# Editing a nanobody against a nuclear transport factor 2 family protein

The target, a nuclear transport factor 2 family protein from a Planococcus species: MAIMKTRDFFEQVNQAFLDNDTSFIKENVTEDVVWTMAGEGVIRGKTAFVEFMEKMGMGDDRDGTLTIDNIITEGPQTAVIGKMTGTMEGTMKTYLYCDIYLLDEQQNGKIKELTSFVTEMKE

The starting nanobody, numbered sequentially rather than by an antibody scheme: QVQLVESGGGVVQTGDSLMLSCTVSGHISSKSVMGWFRQTPRKQREFVAAISPDGSLAIYGNSVKGRFTVSRDNAKNMVYLRMNSLKPEDTAVYFCAVNQGLNPFLMSSVAYGYWGQGTQVTVSS

Modelled complex:
Amino acid sequence: MAIMKTRDFFEQVNQAFLDNDTSFIKENVTEDVVWTMAGEGVIRGKTAFVEFMEKMGMGDDRDGTLTIDNIITEGPQTAVIGKMTGTMEGTMKTYLYCDIYLLDEQQNGKIKELTSFVTEMKE
Amino acid sequence: QVQLVESGGGVVQTGDSLMLSCTVSGHISSKSVMGWFRQTPRKQREFVAAISPDGSLAIYGNSVKGRFTVSRDNAKNMVYLRMNSLKPEDTAVYFCAVNQGLNPFLMSSVAYGYWGQGTQVTVSS
């Protein structure tokens, strides 16, 4: 049975991060999910992932965006490339991001791995 | 205007413990995450630890997990880093930093808008 994940799914994941929607995350990640922040560190397991969202996720006073510019799929992996904006010290800042998803076909395409890359756009 | 001042650095021996403090002055959001980073000459800043706004969740870089503990006291506007089982590889300037809502990149220095001047930790063999 083929598992189809489209741009709409990744838009929903991004919206869940913006809204701190832990219910969506609970439904769409595996129990053993691994979230790697490339070059920095790692969050292991659904419990830790959800707790991170609850306690360190984007708050309700955040005015930023998280948009998708491109999606590239190679086999079981999908790279979602886009921009994040946010305000620091009254200044809007923009970051380029790449989130690489590995989906678990055995669990209806739940996210098994997420690797995040980020860099600041200087302007 | 936010100012961060680190203290507690020094020269210690391999295996020792040390506690760093960070005093935060000025107004920061109640949703602010506090982070610790470290830097050696000619290297980019390395993520060490971050602590949630209410102090209930901490995350750690792979090289320090299990040895370092971050905590915060919001009544005193203080953030702490307890460093146990220190190794020569922990020698660095340690920086305290504030993130005011740029998640999910909290392990990256780009997510932090305010930085302290740093405090030197030197671990002798």

All structures, and the effect of every edit, were computed predictions rather than measurements.

## N103Y and F105H

N103Y with F105H versus the starting design: the predicted advantage went to the start. In CDR3, N103 had rested against target G57 and M58, whereas tyrosine reached the target's aromatic F17, W35 and F52. Histidine at 105 kept target M84, S116 and V118 but lost Y97. Its smaller, more polar ring may have suited that largely nonpolar patch less well.

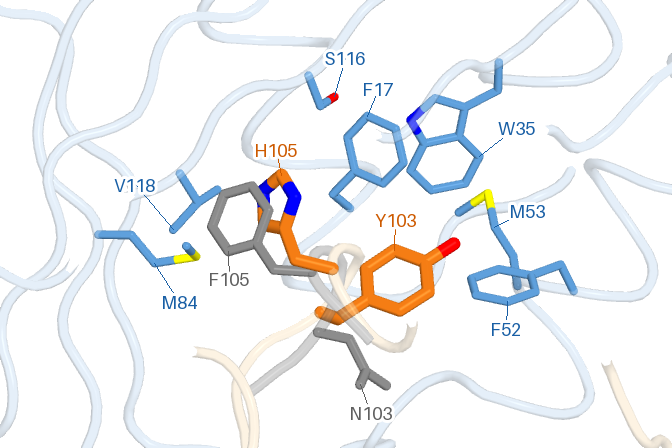
N103Y and F105H, with old side chains gray, new ones orange, and target residues including F17, W35, M84 and V118 blue. The close-ups each come from a single predicted structure, whose polar contacts are dashed; the text counts only contacts that most of the models share.

## P104R and G113M

The complex bearing P104R and G113M was predicted to be tighter, and this mutant became the current lead. P104 had touched target W35 and M84. Arginine lay against target F17 and L66 and formed a salt bridge with D99, using both its hydrocarbon stem and its charged tip. Also in CDR3, methionine at 113 settled against target M88, which glycine had only grazed. Either edit could have supplied the gain.

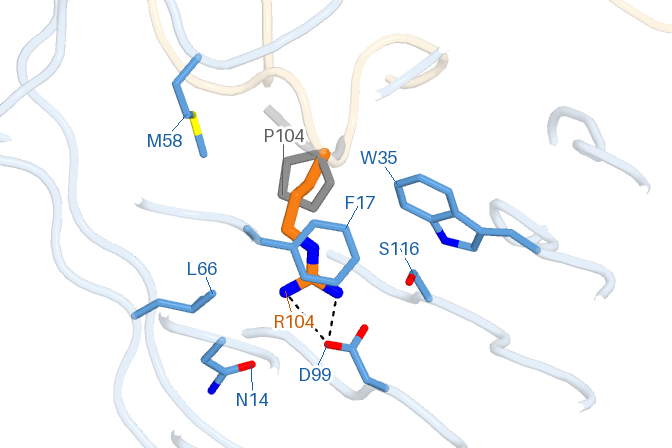
P104R near target F17, W35, L66 and D99.

## A111W and M113F

A111W and M113F, applied to the current lead, yielded a looser predicted binder. A111 had scarcely reached target M88, while tryptophan met target M84 and Y95. Phenylalanine at 113 stayed on target M88. The added contacts did not explain the loss, though the large rings may have crowded CDR3.

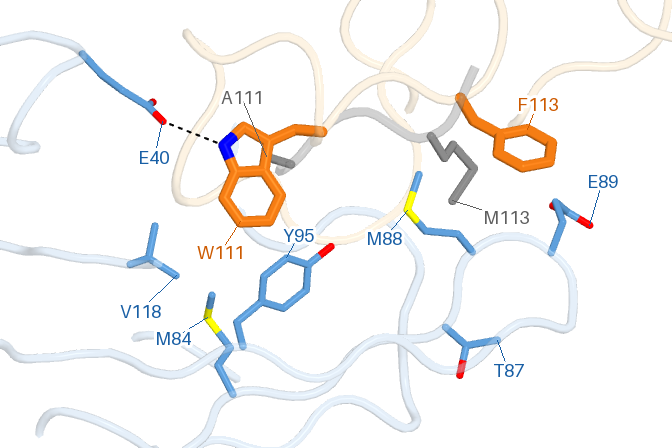
A111W and M113F beside target M84, M88 and Y95.

## M34L and S109A

With M34L and S109A, predicted target engagement improved, and both edits were carried forward. Neither position 34 in CDR1 nor 109 in CDR3 touched the target consistently, before or after. An indirect effect on the nanobody's core or loop shape was possible, but the contacts offered no explanation.

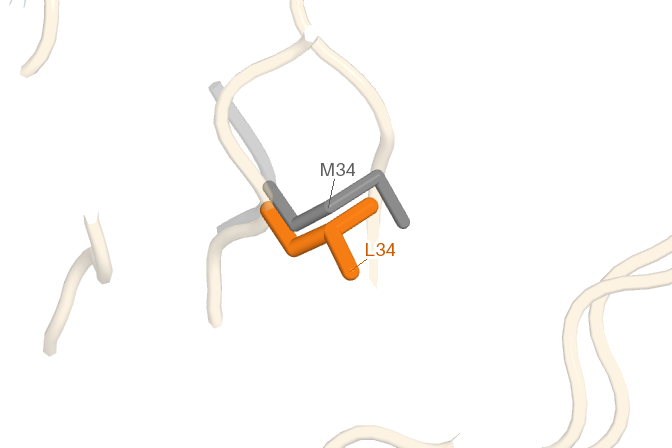
M34L, with no target residue close enough to be drawn.

## S52T and S56R

S52T with S56R versus the current lead: predicted binding favored the lead by a wide margin. In CDR2, S52 had sat against target K55 and M56, and S56 had hydrogen-bonded to K55. The mutant could not be placed reliably on the target, so its contacts were unknown. Crowding by threonine, or repulsion between arginine and the target lysine, was plausible.

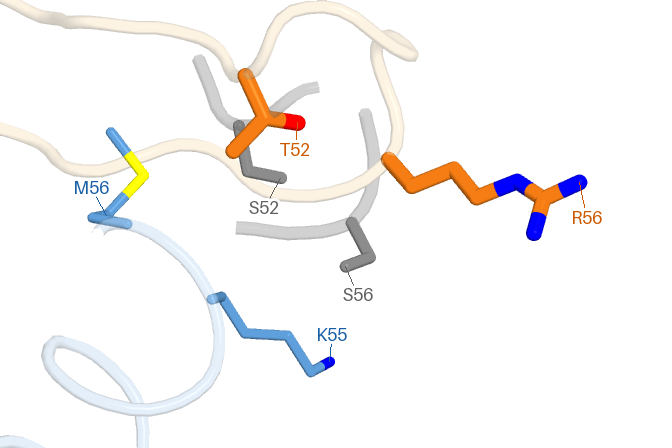
S52T and S56R with target K55 and M56.

## Q100R and R104E

The complex bearing Q100R and R104E was predicted to be about as tight as that of the current lead, which was retained. Binder position 100 only skimmed the target either way. Glutamate at 104 lay against target F17 and W35, as arginine did in the lead, but traded the salt bridge for a like charge near target D99 and a hydrogen bond to S116. The salt bridge thus seemed dispensable, although Q100R could have masked a cost.

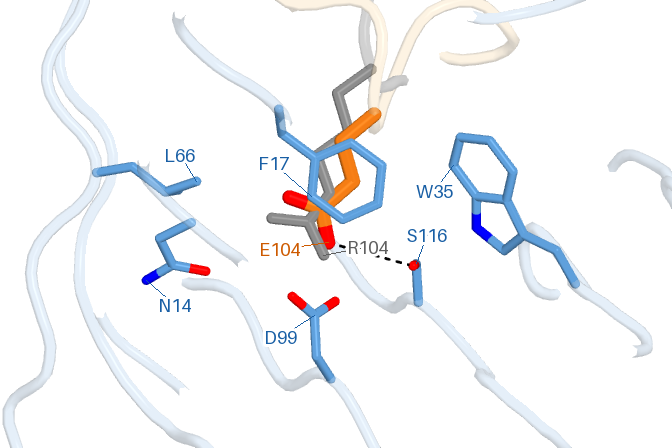
R104E among target F17, W35, D99 and S116.

## L102P and Y112N

L102P and Y112N yielded a binder predicted to be roughly equivalent to the current lead, and were not kept. L102 had contacted target M84 and Y95; proline kept Y95 and lay along target G86, T87 and M88. Asparagine at 112 hydrogen-bonded to target Y95, whereas tyrosine had merely brushed M88. The nanobody docked differently, so the tie said little about either edit in the original orientation.

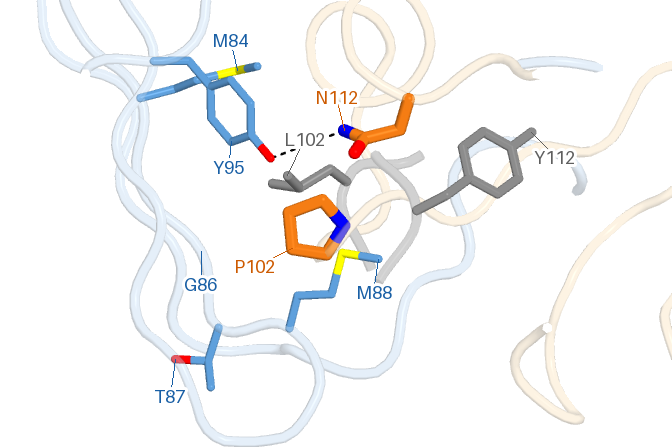
L102P and Y112N near target M84, G86, T87, M88 and Y95.

## R104F and L106G

With R104F and L106G, predicted engagement fell below that of the current lead. Phenylalanine kept target F17 and W35 and added L66, but could not pair with D99. L106 had covered target F52 and M56, whereas glycine only grazed M37. Removing leucine probably cost hydrophobic packing and made CDR3 more flexible, though the edits were not separated.

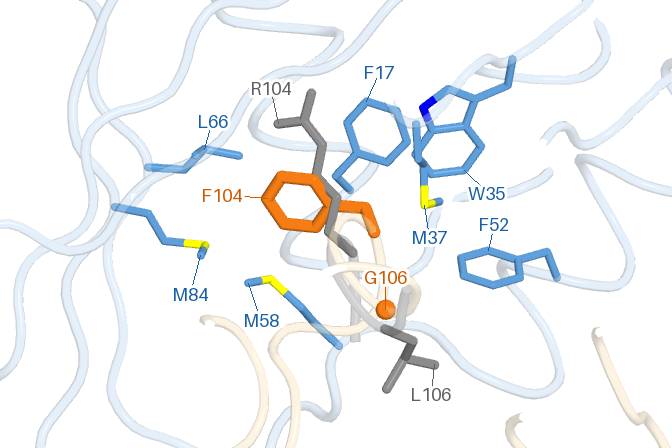
R104F and L106G with target F17, W35, M37, F52 and L66.

## K31R and L57I

K31R with L57I versus the current lead: a large predicted advantage to the lead. In CDR1, position 31 moved from target M58 to D60. In CDR2, isoleucine kept target E51 and K55 but lost M56. The backbone hydrogen bond between binder framework residue F47 and target E40 also disappeared, as did binder R104's contact with target W35. Even conservative edits apparently disturbed the wider fit.

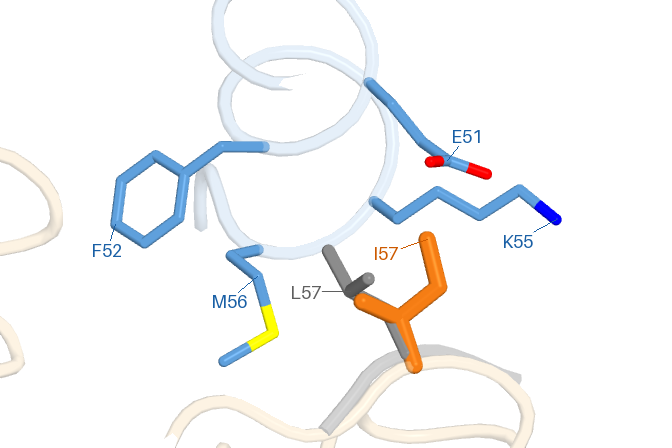
L57I beside target E51, F52, K55 and M56.

## S52L and S56N

The complex bearing S52L and S56N was predicted to be far looser than with the current lead. The serines had fitted against target K55 and, for S52, M56, but no dependable arrangement emerged for their replacements. Since both new residues were neutral, size seemed a better shared explanation than charge for this result and that of S52T with S56R.

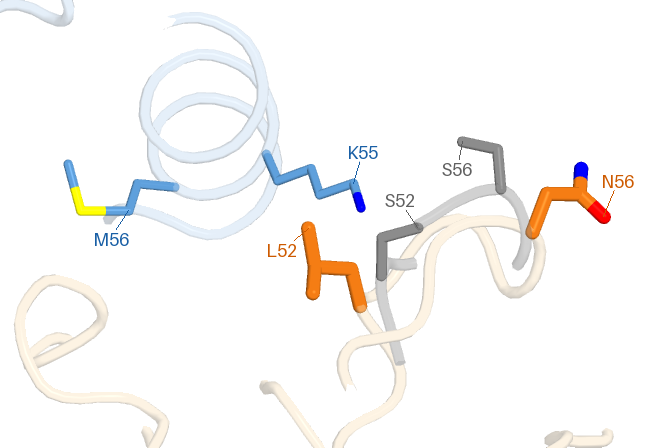
S52L and S56N with target K55 and M56.

## R104F and S108N

R104F and S108N yielded a much looser predicted binder than the current lead. Phenylalanine touched target F17, W35 and M84 and again gave up the salt bridge. Asparagine at 108 leaned on target V118, which serine had hardly reached. Both mutants containing R104F had lost while the one containing R104E tied, suggesting that this site preferred a polar tip, though partner edits clouded each comparison.

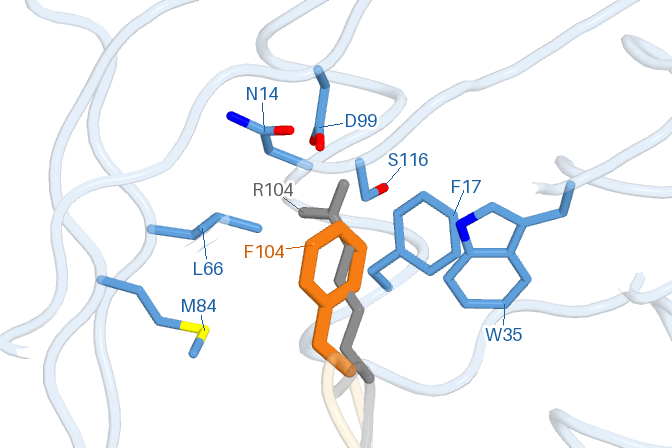
R104F among target F17, W35, M84 and D99.

## S52N and L57P

With S52N and L57P, predicted engagement dropped sharply relative to the current lead. Asparagine only skimmed target K55 and M58. Proline made a backbone hydrogen bond to target K55 but surrendered leucine's packing on E51, K55 and M56. The nanobody shifted, taking its V33 off target M56 and its F47 off target E40, which suggested that CDR2 helped seat the whole binder.

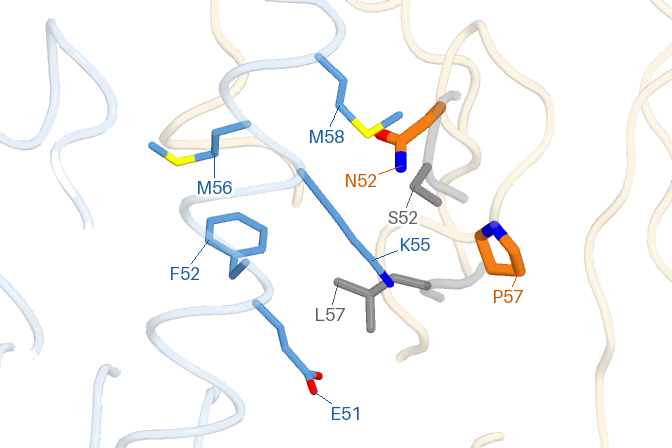
S52N and L57P near target E51, K55, M56 and M58.

## K31D and L57R

K31D with L57R versus the current lead: predicted binding strongly favored the lead. K31 had rested on target M58, whereas aspartate sat near the negative target D60. Arginine at 57 lost target E51 and M56 and lay beside the positive K55. Each edit brought like charges together, probably compounding the lost packing.

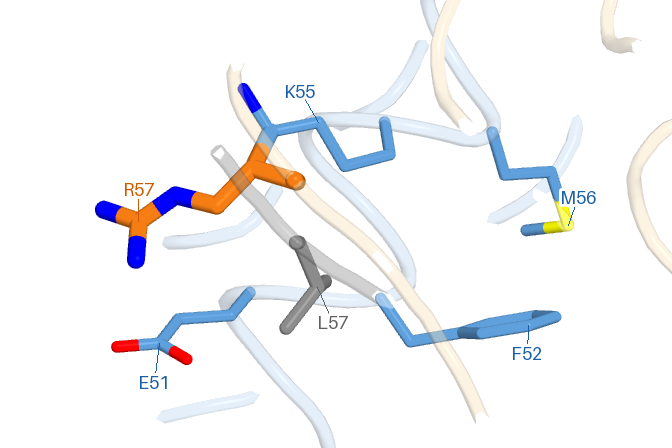
L57R beside target E51, F52, K55 and M56.

## F105I and Y114Q

The complex bearing F105I and Y114Q was expected to be looser than with the current lead. Isoleucine kept target M84 and V118 and added Y95, while glutamine hydrogen-bonded to target E89, which tyrosine had only brushed. Elsewhere, however, binder N103 traded its hold on target M56 for a hydrogen bond to target N20, and binder V110 left target V118. This rearrangement of CDR3 may have outweighed the local gains.

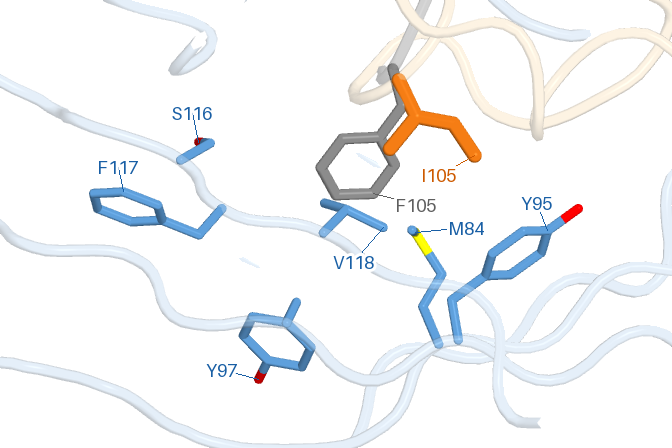
F105I near target M84, Y95, Y97 and V118.

## I59S and L102D

I59S and L102D, applied to the current lead, yielded a looser predicted binder. I59 had pressed against target F52 and M56, which the short serine scarcely reached. Aspartate at 102 kept target M84 but lost Y95. Both edits offered polar groups to largely nonpolar surfaces, a likely source of the loss.

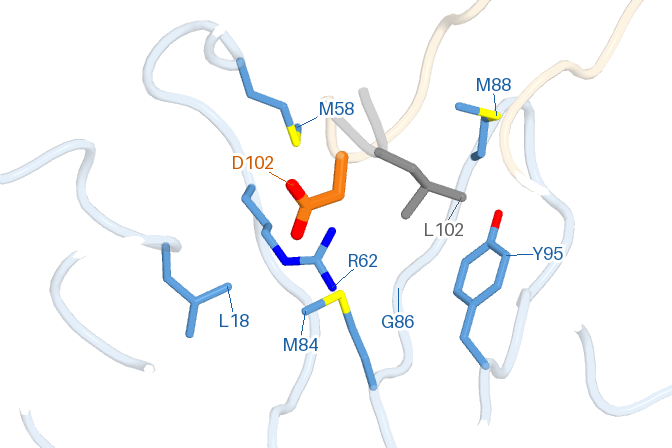
L102D with target M84, M88 and Y95.

## N103W and S108V

With N103W and S108V, predicted engagement was comparable to that of the current lead, which stayed. Tryptophan gave up asparagine's hydrogen bond to the target M56 backbone but reached target F17, W35, F52 and M53. Valine at 108 made firmer contact with target V118 than serine had, while binder V110 lost target Y95 and V118. Gains and losses may have cancelled.

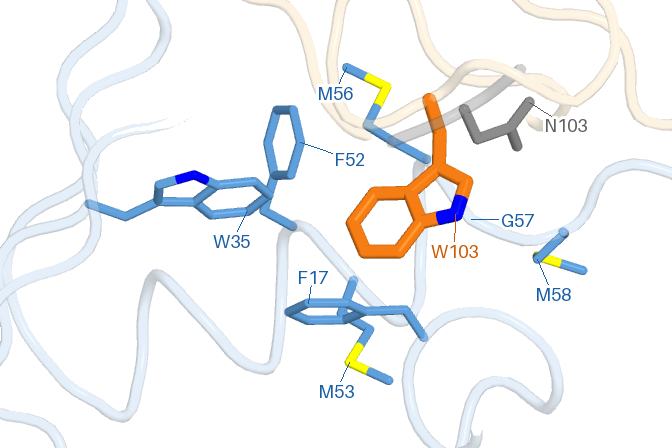
N103W among target F17, W35, F52, M53 and M56.

## N99S and M113G

N99S with M113G versus the current lead: the predicted advantage went to the mutant, and both edits were kept. Binder position 99 had no persistent target contact as either residue. Restoring glycine at 113 removed methionine's packing on target M88 and E89, leaving a faint touch on M88. These contacts did not explain the gain, which may have come from a change in CDR3 shape.

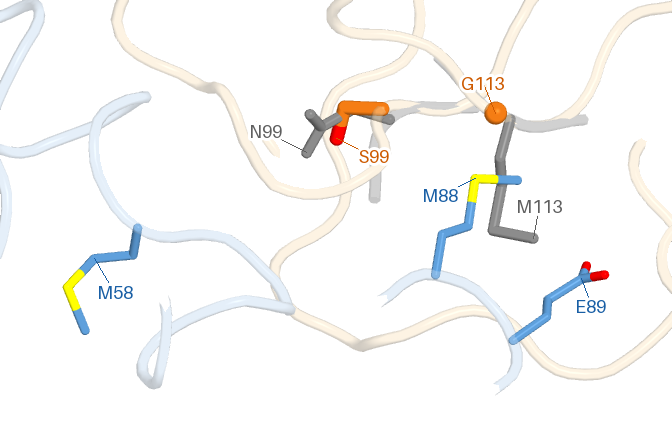
N99S and M113G with target M58, M88 and E89.

## The resulting design

The best design carried M34L, N99S, P104R and S109A, with position 113 back at glycine. It was predicted to bind far better than the start, and its interface was modelled with confidence.

Its sequence: QVQLVESGGGVVQTGDSLMLSCTVSGHISSKSVLGWFRQTPRKQREFVAAISPDGSLAIYGNSVKGRFTVSRDNAKNMVYLRMNSLKPEDTAVYFCAVSQGLNRFLMSAVAYGYWGQGTQVTVSS

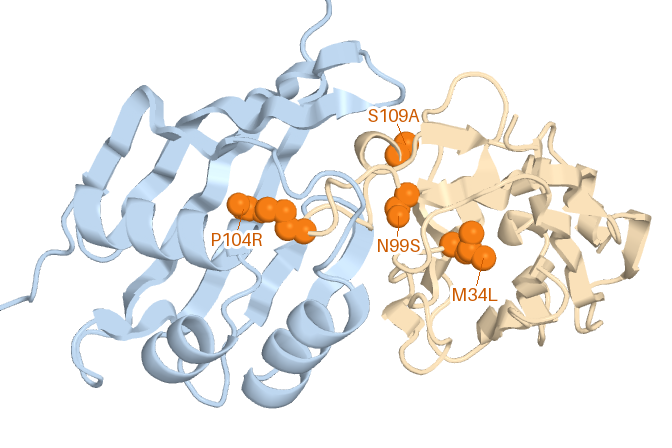
The whole final complex, with the target pale blue, the binder pale orange, and side chains that differ from the start as orange spheres.

## What this target wanted from a binder

The predictions favored a largely hydrophobic CDR3. Binder L102, F105 and V110 covered the target strand residues M84, Y95 and V118, binder L106 met target F52 and M56, and binder M107 lay on target M37, E40 and G41. Within that loop, position 104 appeared to suit a flexible stem with a polar tip, with arginine lying against target F17 and W35 and pairing with D99. Binder N103 hydrogen-bonded to the target backbone, and mutants with aromatic rings there brought no gain.

CDR2 appeared least tolerant of change. The predictions favored small serines at binder positions 52 and 56, leucine at 57 and isoleucine at 59, arranged around the target helix bearing K55 and M56. Every mutant altered at 52, 56 or 57 fared far worse.

The predictions argued against enlarging those serines, placing like charges beside target K55 or D60, and replacing hydrophobic contact residues such as binder I59 and L106 with polar ones or glycine. Because edits came in pairs, these preferences remained inferences. Added bulk did not reliably help, and the retained L34, S99 and A109 had no lasting contact with the target, suggesting that the residues supporting the binder's loops also mattered.